Client: The target is the addiction module toxin RelE from Candidatus Peregrinibacteria.

Target sequence: MPQLEFSRQFLKDVRKWRKSGQSMSLFNGFTGVIAHTWPPPKKYEPHILLGPFEGVWDVHLRQNWVLLLRFHAGIVRFLRMGTHADTILHLKHN

Starting antibody Fv: VH: EVQLQQSGAELVRPGASVKLSCTASGFPVRNSVMHWVKQRPEQGLEWIGRINVRTDVTRYAPKFQDKATITADTSSNTAYLQLSSLTSEDTAVYYCTRASKVDLGVMAYWGQGTTLTVSS VL: DIQMTQTTSSLSASLGDRVTISCRASQDIEKNLNWYQQKPDGTVKLLIYYASRLQSGVPSRFSGSGSGTDYSLTISNLEQEDIATYFCQQSFDWHSTFGGGTKLEIK

Predicted starting complex, target first:
């Protein structure tokens, strides 16, 4: 069963997200699922980024609610959360 | 340059099935989310569904759940919309779109549309 | 099941005018609101995404605003080429929906 870790930046992203008045219920549901399962189910449309962010997983809770994750040695590390603009596009090279 | 070239107009009988195609150039479909949109004559735009081609996950509006099937063929760089059990209500223009890289629900590029006429 | 409402179905204005088209969502969509232009020939283009961000290649006379349930598209210095129908669309939910459209005509 995977262990969950949260980066400092991820925790800042969560605070920003909550400040905008958004519910965390979909996120809580997701953490419950991946505590018992890896890789994430297809309904989260998971895929692995390429290039400079190789090995980072892109997961969607909604159309514009993105999680960036890393999985290594049985640990799921939460890296970023937010919109595409606040997450992937800061990292995009294509 | 991103382009979406849709198949030509179709005239079909009620009860038949049809498969509309959308061939992409300037980007690989395999890395894209493709949407389909319906527009009846003199009516507004209606979202049918989408496919995330990389993950092979499809999603449909409830009214199209048993009507539409969205697929893609990465080797031909083409997305498809299949419509079954055709009725006069299916007479419409059908658009294919590619999602923005910014937001997968944002339809950044649109094909020219395919006119489907269902006539007895 | 998010309903998008454009209460004005048709709008007439003069060249050079500023026009505003309204769109309301049945729930908070957290700025996940996009605007599309459909020309009379059927050509559809994205204008605005995430409520206020201008798509590349779209003239700066188009602007978007709003949050929560209420959104608007503003066209300043109306030009002949702006004759079109304008649709809002929410991309908040996995099931996307469009507003009914607002047809803009030049008088």
């Amino acid at each position: 069963m995977p262990q969950l870790e949260f980066s400092r930046q991820f925790l800042k992203d969560v605070r920003k997200w909550r400040k905008s008045g958004q519910s965390m219920s979909l996120f809580n549901g997701f953490t419950g699922v991946i505590a018992h399962t890896w890789p994430p189910p297809k309904k989260y449309e998971p895929h692995i980024l390429l290039g400079p962010f190789e090995g980072v997983w892109d997961v969607h809770l909604r159309q514009n609610w993105v999680l960036l994750l890393r999985f290594h040695a049985g640990i799921v590390r939460f890296l970023r959360m937010g919109t595409h603009a606040d997450t992937i596009l800061h990292l995009k090279h294509n | 340059e991103v382009q979406l070239q849709q198949s030509g107009a179709e005239l079909v009988r009620p009860g038949a099935s049809v498969k509309l195609s959308c061939t992409a150039s300037g980007f690989p479909v395999r890395n894209s989310v493709m949407h389909w949109v319906k527009q009846r004559p003199e009516q507004g735009l209606e979202w049918i569904g989408r496919i995330n081609v990389r993950t092979d996950v499809t999603r449909y509006a409830p009214k199209f759940q048993d009507k539409a099937t969205i697929t893609a063929d990465t080797s031909s760089n083409t997305a498809y919309l299949q419509l079954s059990s055709l009725t006069s209500e299916d007479t419409a223009v059908y658009y294919c779109t590619r999602a923005s890289k910014v937001d997968l629900g944002v339809m950044a590029y649109w094909g020219q549309g395919t006119t489907l006429t269902v006539s007895s | 099941d998010i309903q998008m409402t454009q209460t004005t179905s048709s709008l007439s204005a003069s060249l050079g005018d500023r026009v505003t088209i309204s769109c309301r969502a049945s729930q908070d969509i957290e700025k996940n609101l996009n605007w599309y232009q459909q020309k009379p020939d059927g050509t559809v283009k994205l204008l605005i995404y995430y409520a206020s961000r201008l798509q590349s290649g779209v003239p700066s006379r188009f602007s978007g605003s709003g949050s929560g349930t209420d959104y608007s598209l503003t066209i300043s210095n109306l030009e002949q080429e702006d004759i079109a129908t304008y649709f809002c669309q929410q991309s908040f939910d996995w099931h996307s929906t469009f507003g009914g459209g607002t047809k803009l005509e030049i008088k």

Consultant: Every structure and binding effect discussed here is inferred by computation, not observed in an experiment.

Client: Take L:S91R, numbering sequentially along each chain, with H: for heavy, L: for light and no prefix for the target. This CDR-L3 serine only grazes Q63. How does arginine fare?

Consultant: Predicted binding is weaker. The arginine reaches N64 but gains no salt bridge, so this spot may be poorly suited to a long, charged side chain. The starting design remains the parent sequence.

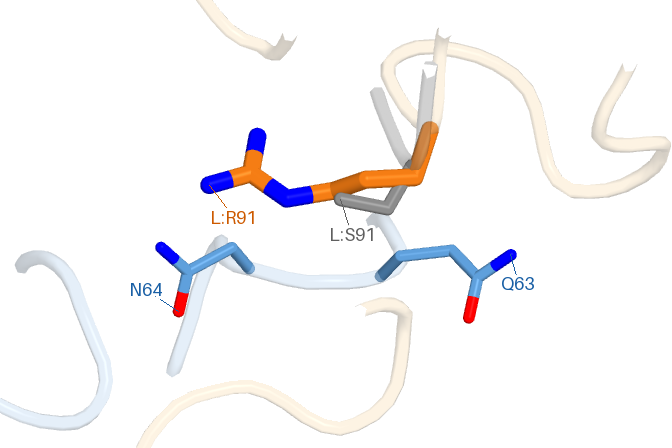
L:S91R near Q63 and N64, with the old side chain gray, the new one orange and target residues blue. Only one of the repeated predictions is pictured each time, with dashes for its possible hydrogen bonds; the description keeps to bonds found in a majority of the models.

Client: In CDR-H2, H:N52 lies against E45 and hydrogen bonds to it. What does H:N52Y do?

Consultant: That variant is inferior by the score. The tyrosine rests on the target's H47 instead, and H:R54 gains a hydrogen bond to the I48 backbone, while L:W94 loses touch with L61. The ring is probably too bulky to take asparagine's place beside E45.

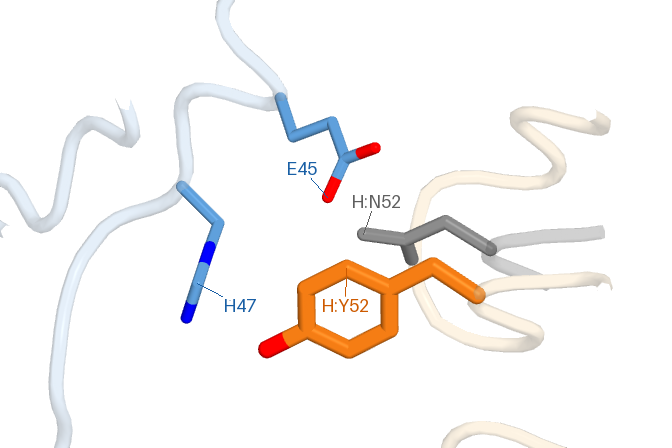
H:N52Y with target residues E45 and H47.

Client: L:W94 spreads across E45, H60, L61, R62 and Q63. What about L:W94H?

Consultant: It gives weaker predicted binding. Histidine touches R62 and hydrogen bonds to the L61 backbone, and the backbones of L:F92 and L:H95 bond to R62 and Q63. These gains apparently cannot replace the broad surface of tryptophan.

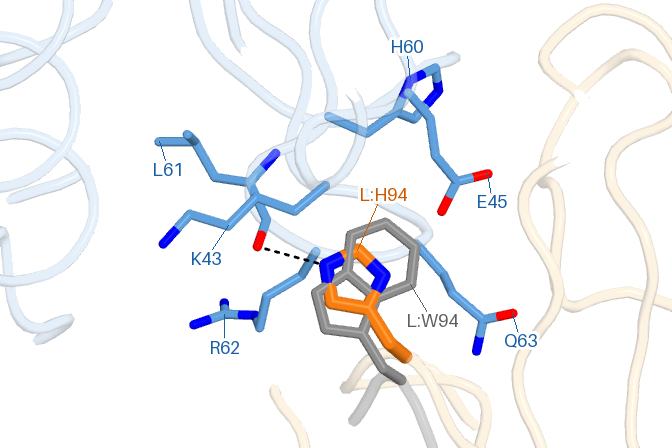
L:W94H among E45, H60, L61, R62 and Q63.

Client: L:E30, in CDR-L1, leans on Q22 and forms a salt bridge with R62. How does L:E30N compare?

Consultant: It is superior by the score and becomes the parent sequence. Asparagine keeps the Q22 contact, although the salt bridge goes and H:L104 eases away from H60. The contacts do not explain the gain, but they suggest that this charge pair is dispensable.

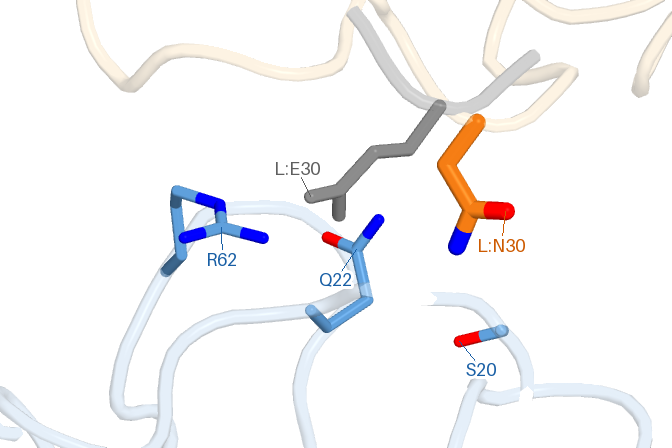
L:E30N near S20, Q22 and R62.

Client: In this parent sequence, H:N52 hydrogen bonds to E45, and H:R54 touches and bonds to H47. What follows from H:N52V with H:R54I?

Consultant: Predicted binding is much weaker, and the antibody cannot be placed reliably on the target. Neither hydrophobic side chain can form hydrogen bonds, which may be the problem, though the two effects cannot be separated.

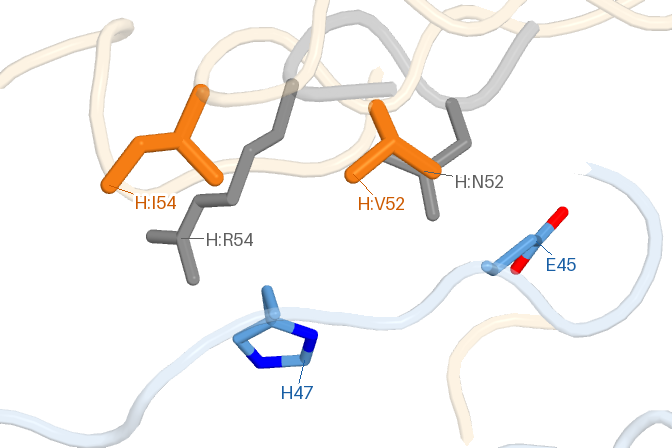
H:N52V and H:R54I with E45 and H47.

Client: Suppose H:N52Y is paired with H:D56W, replacing the asparagine that bonds to E45 and an aspartate that just brushes K42?

Consultant: The pair is inferior by the score. Tyrosine lies against E45 without the hydrogen bond, and tryptophan finds no lasting partner. Since H:N52Y is also unfavorable alone, it could account for the decline.

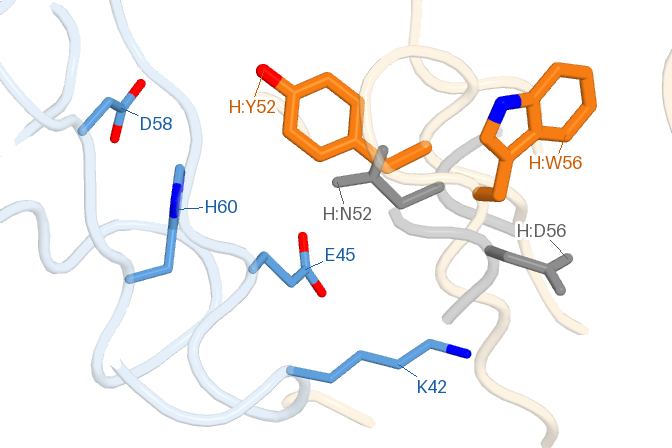
H:N52Y and H:D56W near K42, E45, D58 and H60.

Client: And H:N52H with L:W94L? The asparagine bonds to E45, while the tryptophan covers E45, H60, R62 and Q63.

Consultant: Here predicted binding is far weaker. Histidine merely touches E45, and leucine retains only Q63. The H:R59 salt bridge to E45 disappears, as do the hydrogen bonds from H:D103 and L:N32 to N64. New contacts from H:R59 to K43 and from H:L104 to H60 and Q63 do not compensate. Disturbing two neighbors of E45 at once probably unsettles the wider interface.

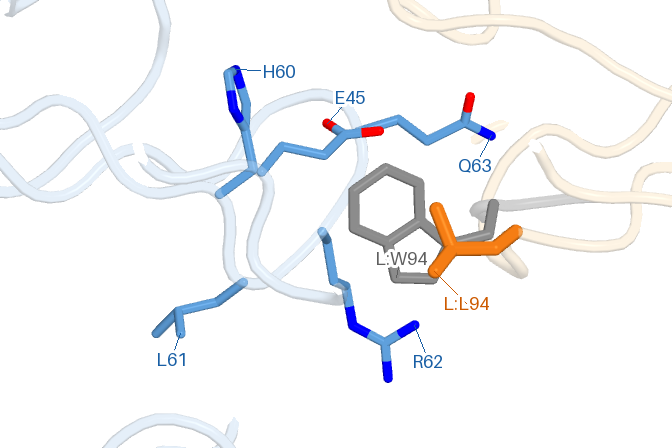
The L:W94L mutation beside E45, H60, L61, R62 and Q63.

Client: H:N52L with L:D93N changes that same partner of E45, plus an aspartate that skims Q63. What is the result?

Consultant: By the score it is greatly inferior, with no dependable binding arrangement. A hydrophobic residue beside the E45 carboxylate is a plausible cause, but L:D93N may contribute.

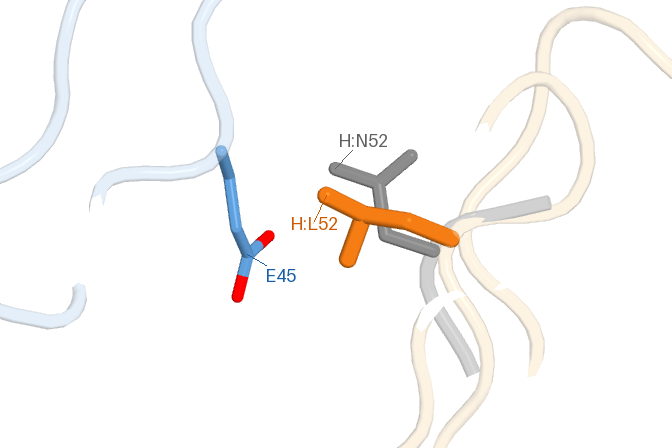
H:N52L near E45, with the variant overlaid on the parent sequence's pose.

Client: H:A99, in CDR-H3, has no consistent contact with the target. Does H:A99P matter?

Consultant: Predicted binding is essentially unchanged. Proline also stays clear of the target, and the loop seems to tolerate its rigidity. The mutation is not carried forward.

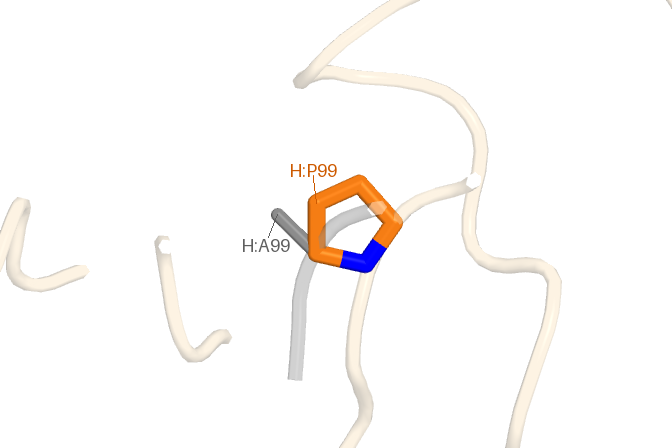
H:A99P, with no target residue close enough to draw.

Client: H:D56 brushes K42, and H:V57 sits against K42 and E45. How about H:D56E with H:V57I?

Consultant: Although both are conservative mutations, predicted binding is weaker. Isoleucine keeps the same two partners, while glutamate has no stable contact. The fit may be sensitive to extra length, but such small contact changes give no clear explanation.

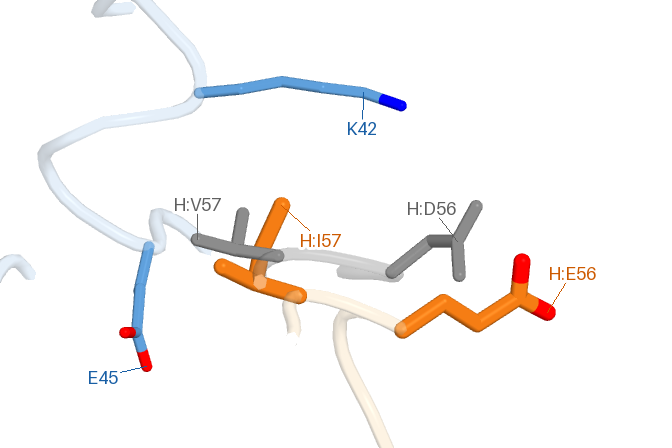
H:D56E and H:V57I beside K42 and E45.

Client: What of H:T55D with H:D56W, where threonine rests on E45 and aspartate is at the fringe of K42?

Consultant: This variant is markedly inferior by the score. The new aspartate puts a negative charge close to E45, and tryptophan again fails to engage the target. Repulsion is a reasonable suspect, though its share is not isolated. A new salt bridge between L:D93 and R62 is not enough to offset the loss.

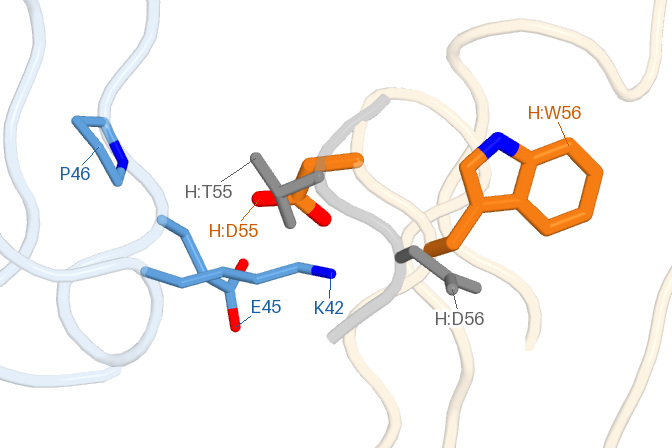
H:T55D and H:D56W with K42, E45 and P46.

Client: H:V57 contacts K42 and E45, and H:V102 makes a hydrophobic contact with L89. What happens with H:V57W and H:V102N?

Consultant: Predicted binding becomes much weaker. Tryptophan adds contact with P46 and a hydrogen bond to its backbone, while asparagine trades L89 for A85, forming a bond between their backbones. Meanwhile H:T55 shifts from E45 to H47, and two hydrogen bonds vanish, H:N52 to E45 and L:N32 to N64. The new contacts seem to come at the expense of better ones.

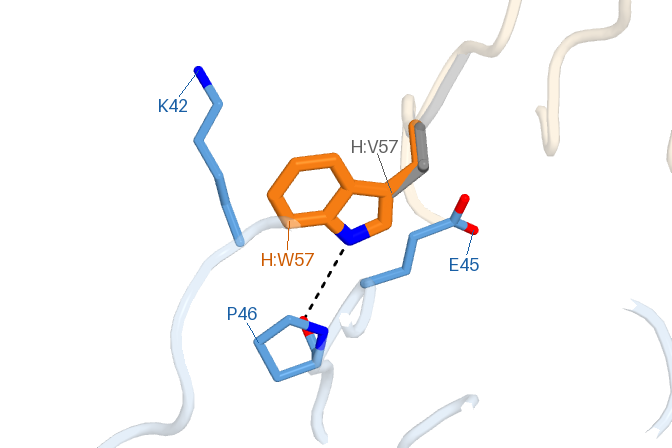
H:V57W near K42, E45 and P46, with the parent binder overlaid on the variant's pose.

Client: H:L104 lightly touches H60, Q63 and H84, and L:N32 hydrogen bonds to N64. How do H:L104D and L:N32K perform together?

Consultant: They come out about level by the score, so the parent sequence stays. Aspartate hydrogen bonds to H60 and H84 and meets Q63, backbone to backbone as well, but its charge is close to E45. Lysine only skims Q22. Bonds involving backbone atoms form from H:V102 to N64, L:D93 to Q63 and L:W94 to L61, while L:N32 and H:D103 lose their bonds to N64. The gains and losses may simply cancel.

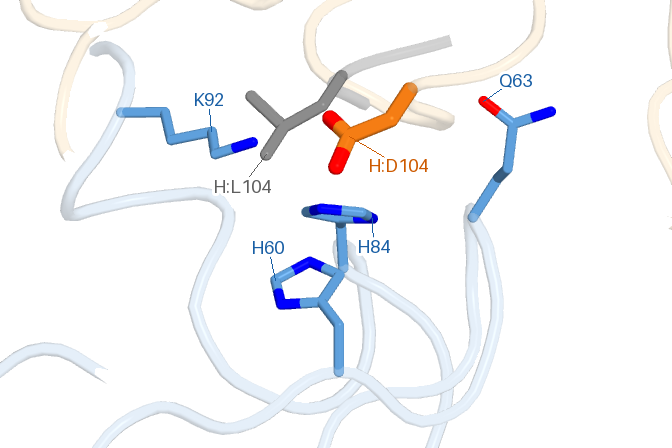
H:L104D among H60, Q63, H84 and K92.

Client: H:R50 forms a salt bridge with E45, and L:S91 has slight contact with Q63 and N64. What about H:R50S plus L:S91K?

Consultant: Predicted binding is far weaker, and the modelled complex is too uncertain to read contacts from. Serine cannot supply the charge that pairs with E45, and lysine echoes the unfavorable arginine at L:91. Either or both could be responsible.

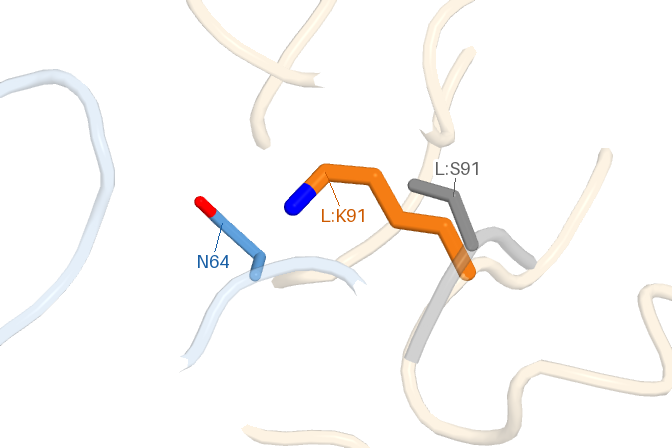
L:S91K near N64, with the variant overlaid on the parent sequence's pose.

Client: Consider H:L104P with L:S96N. The leucine sits loosely by H60, Q63 and H84, and the serine has no regular target partner.

Consultant: Predicted binding is stronger, and both mutations enter the parent sequence. Proline nestles against Q63 and H84, and asparagine hydrogen bonds to Q63. The backbones of L:S91 and L:D93 now bond to Q63 too. A compact ring and an added amide plausibly help the two CDR3 loops close around this glutamine, though neither mutation can claim the credit alone.

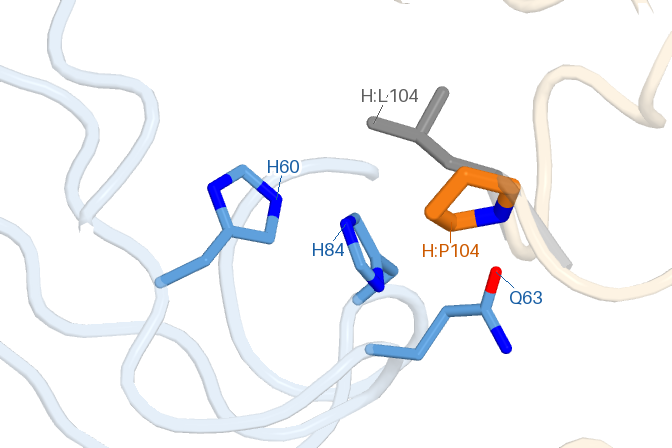
H:L104P beside H60, Q63 and H84.

Client: H:R59 bonds to the K43 backbone and forms a salt bridge with E45, while H:D56 grazes K42. How does H:D56F with H:R59K do?

Consultant: The score rates it far inferior. Lysine keeps the K43 bond but not the salt bridge, and phenylalanine makes no persistent contact. H:T55 also leaves E45, while L:F92 picks up Q22. Arginine's branched tip may be what lets it hold both partners, although H:D56F could share the blame.

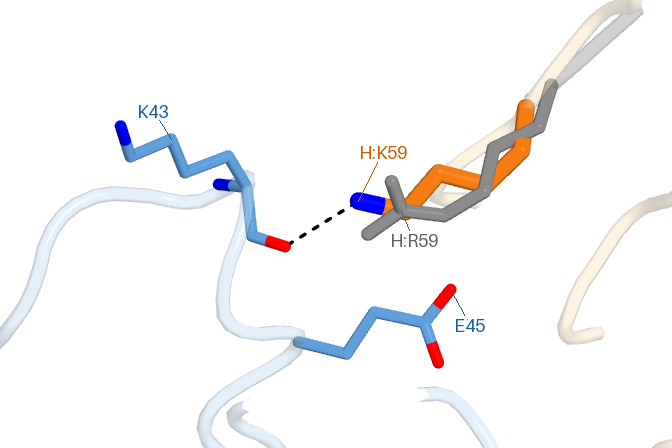
H:R59K with K43 and E45.

Client: H:N52 touches E45 and hydrogen bonds to it. What does H:N52D do on its own?

Consultant: Predicted binding stays about the same, and the parent sequence keeps asparagine. Aspartate still lies against E45, without the hydrogen bond and despite their like charges. That bond therefore looks less essential than a small, polar shape, which would also fit the results with tyrosine, histidine, valine and leucine. Nearby H:R50 and H:R59 may soften the repulsion.

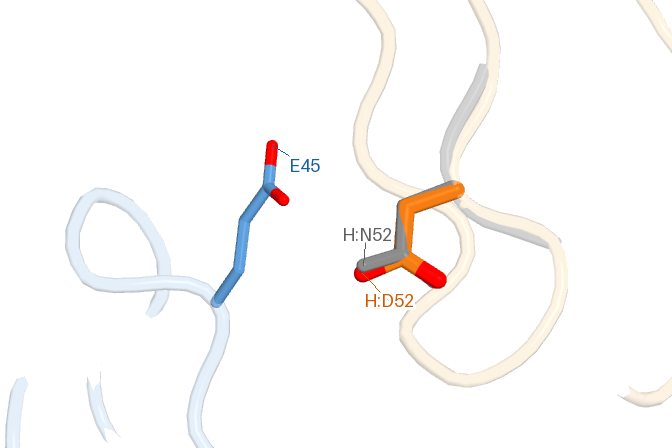
H:N52D next to E45.

Client: L:N96 hydrogen bonds to Q63. What is the effect of L:N96F?

Consultant: Predicted binding is much weaker. Phenylalanine touches Q63 but cannot hydrogen bond to it, and Q63 also loses H:P104 and the backbone bonds from L:S91 and L:D93. Only a bond from H:D103 is gained. The ring probably disrupts the polar network around the glutamine.

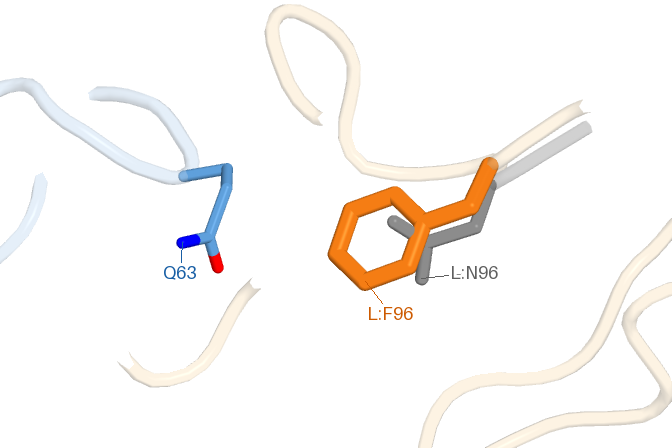
L:N96F beside Q63.

Client: Which design is best overall?

Consultant: The one carrying L:E30N, H:L104P and L:S96N. Its predicted binding is far stronger than that of the starting design, and its interface is modelled with confidence.

Final sequence: VH: EVQLQQSGAELVRPGASVKLSCTASGFPVRNSVMHWVKQRPEQGLEWIGRINVRTDVTRYAPKFQDKATITADTSSNTAYLQLSSLTSEDTAVYYCTRASKVDPGVMAYWGQGTTLTVSS VL: DIQMTQTTSSLSASLGDRVTISCRASQDINKNLNWYQQKPDGTVKLLIYYASRLQSGVPSRFSGSGSGTDYSLTISNLEQEDIATYFCQQSFDWHNTFGGGTKLEIK

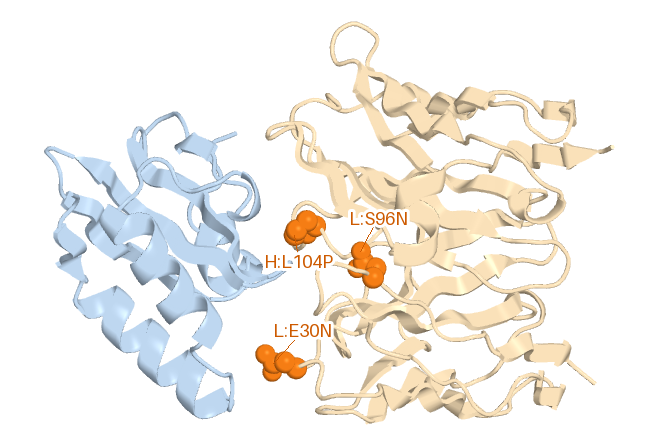
The whole final complex, with the target pale blue, the binder pale orange and the side chains that differ from the start as orange spheres.

Client: What does this target want from a binder?

Consultant: The predictions favor an interface built around E45 and Q63. For E45, they favor arginines at H:50 and H:59 to supply salt bridges, a small polar residue at H:52, and the modest side chains of H:T55 and H:V57. For Q63, they favor hydrogen bonds from L:N96, H:R50 and the CDR-L3 backbone, with compact H:P104 alongside. The broad ring of L:W94 spans both sites.

Around that core, the preferred design has neutral L:N30 against Q22, L:F92 on R62, H:R54 on H47, hydrophobic H:V102 on L89, and H:D103 and L:N32 bonding to N64.

The predictions argue against bulky or hydrophobic residues at H:52, long positive ones at L:91, smaller ones at L:94 and an aromatic ring at L:96. Less certainly, because the evidence comes from paired mutations, they discourage acid at H:55, enlarging H:56 or H:57, and replacing either arginine that pairs with E45.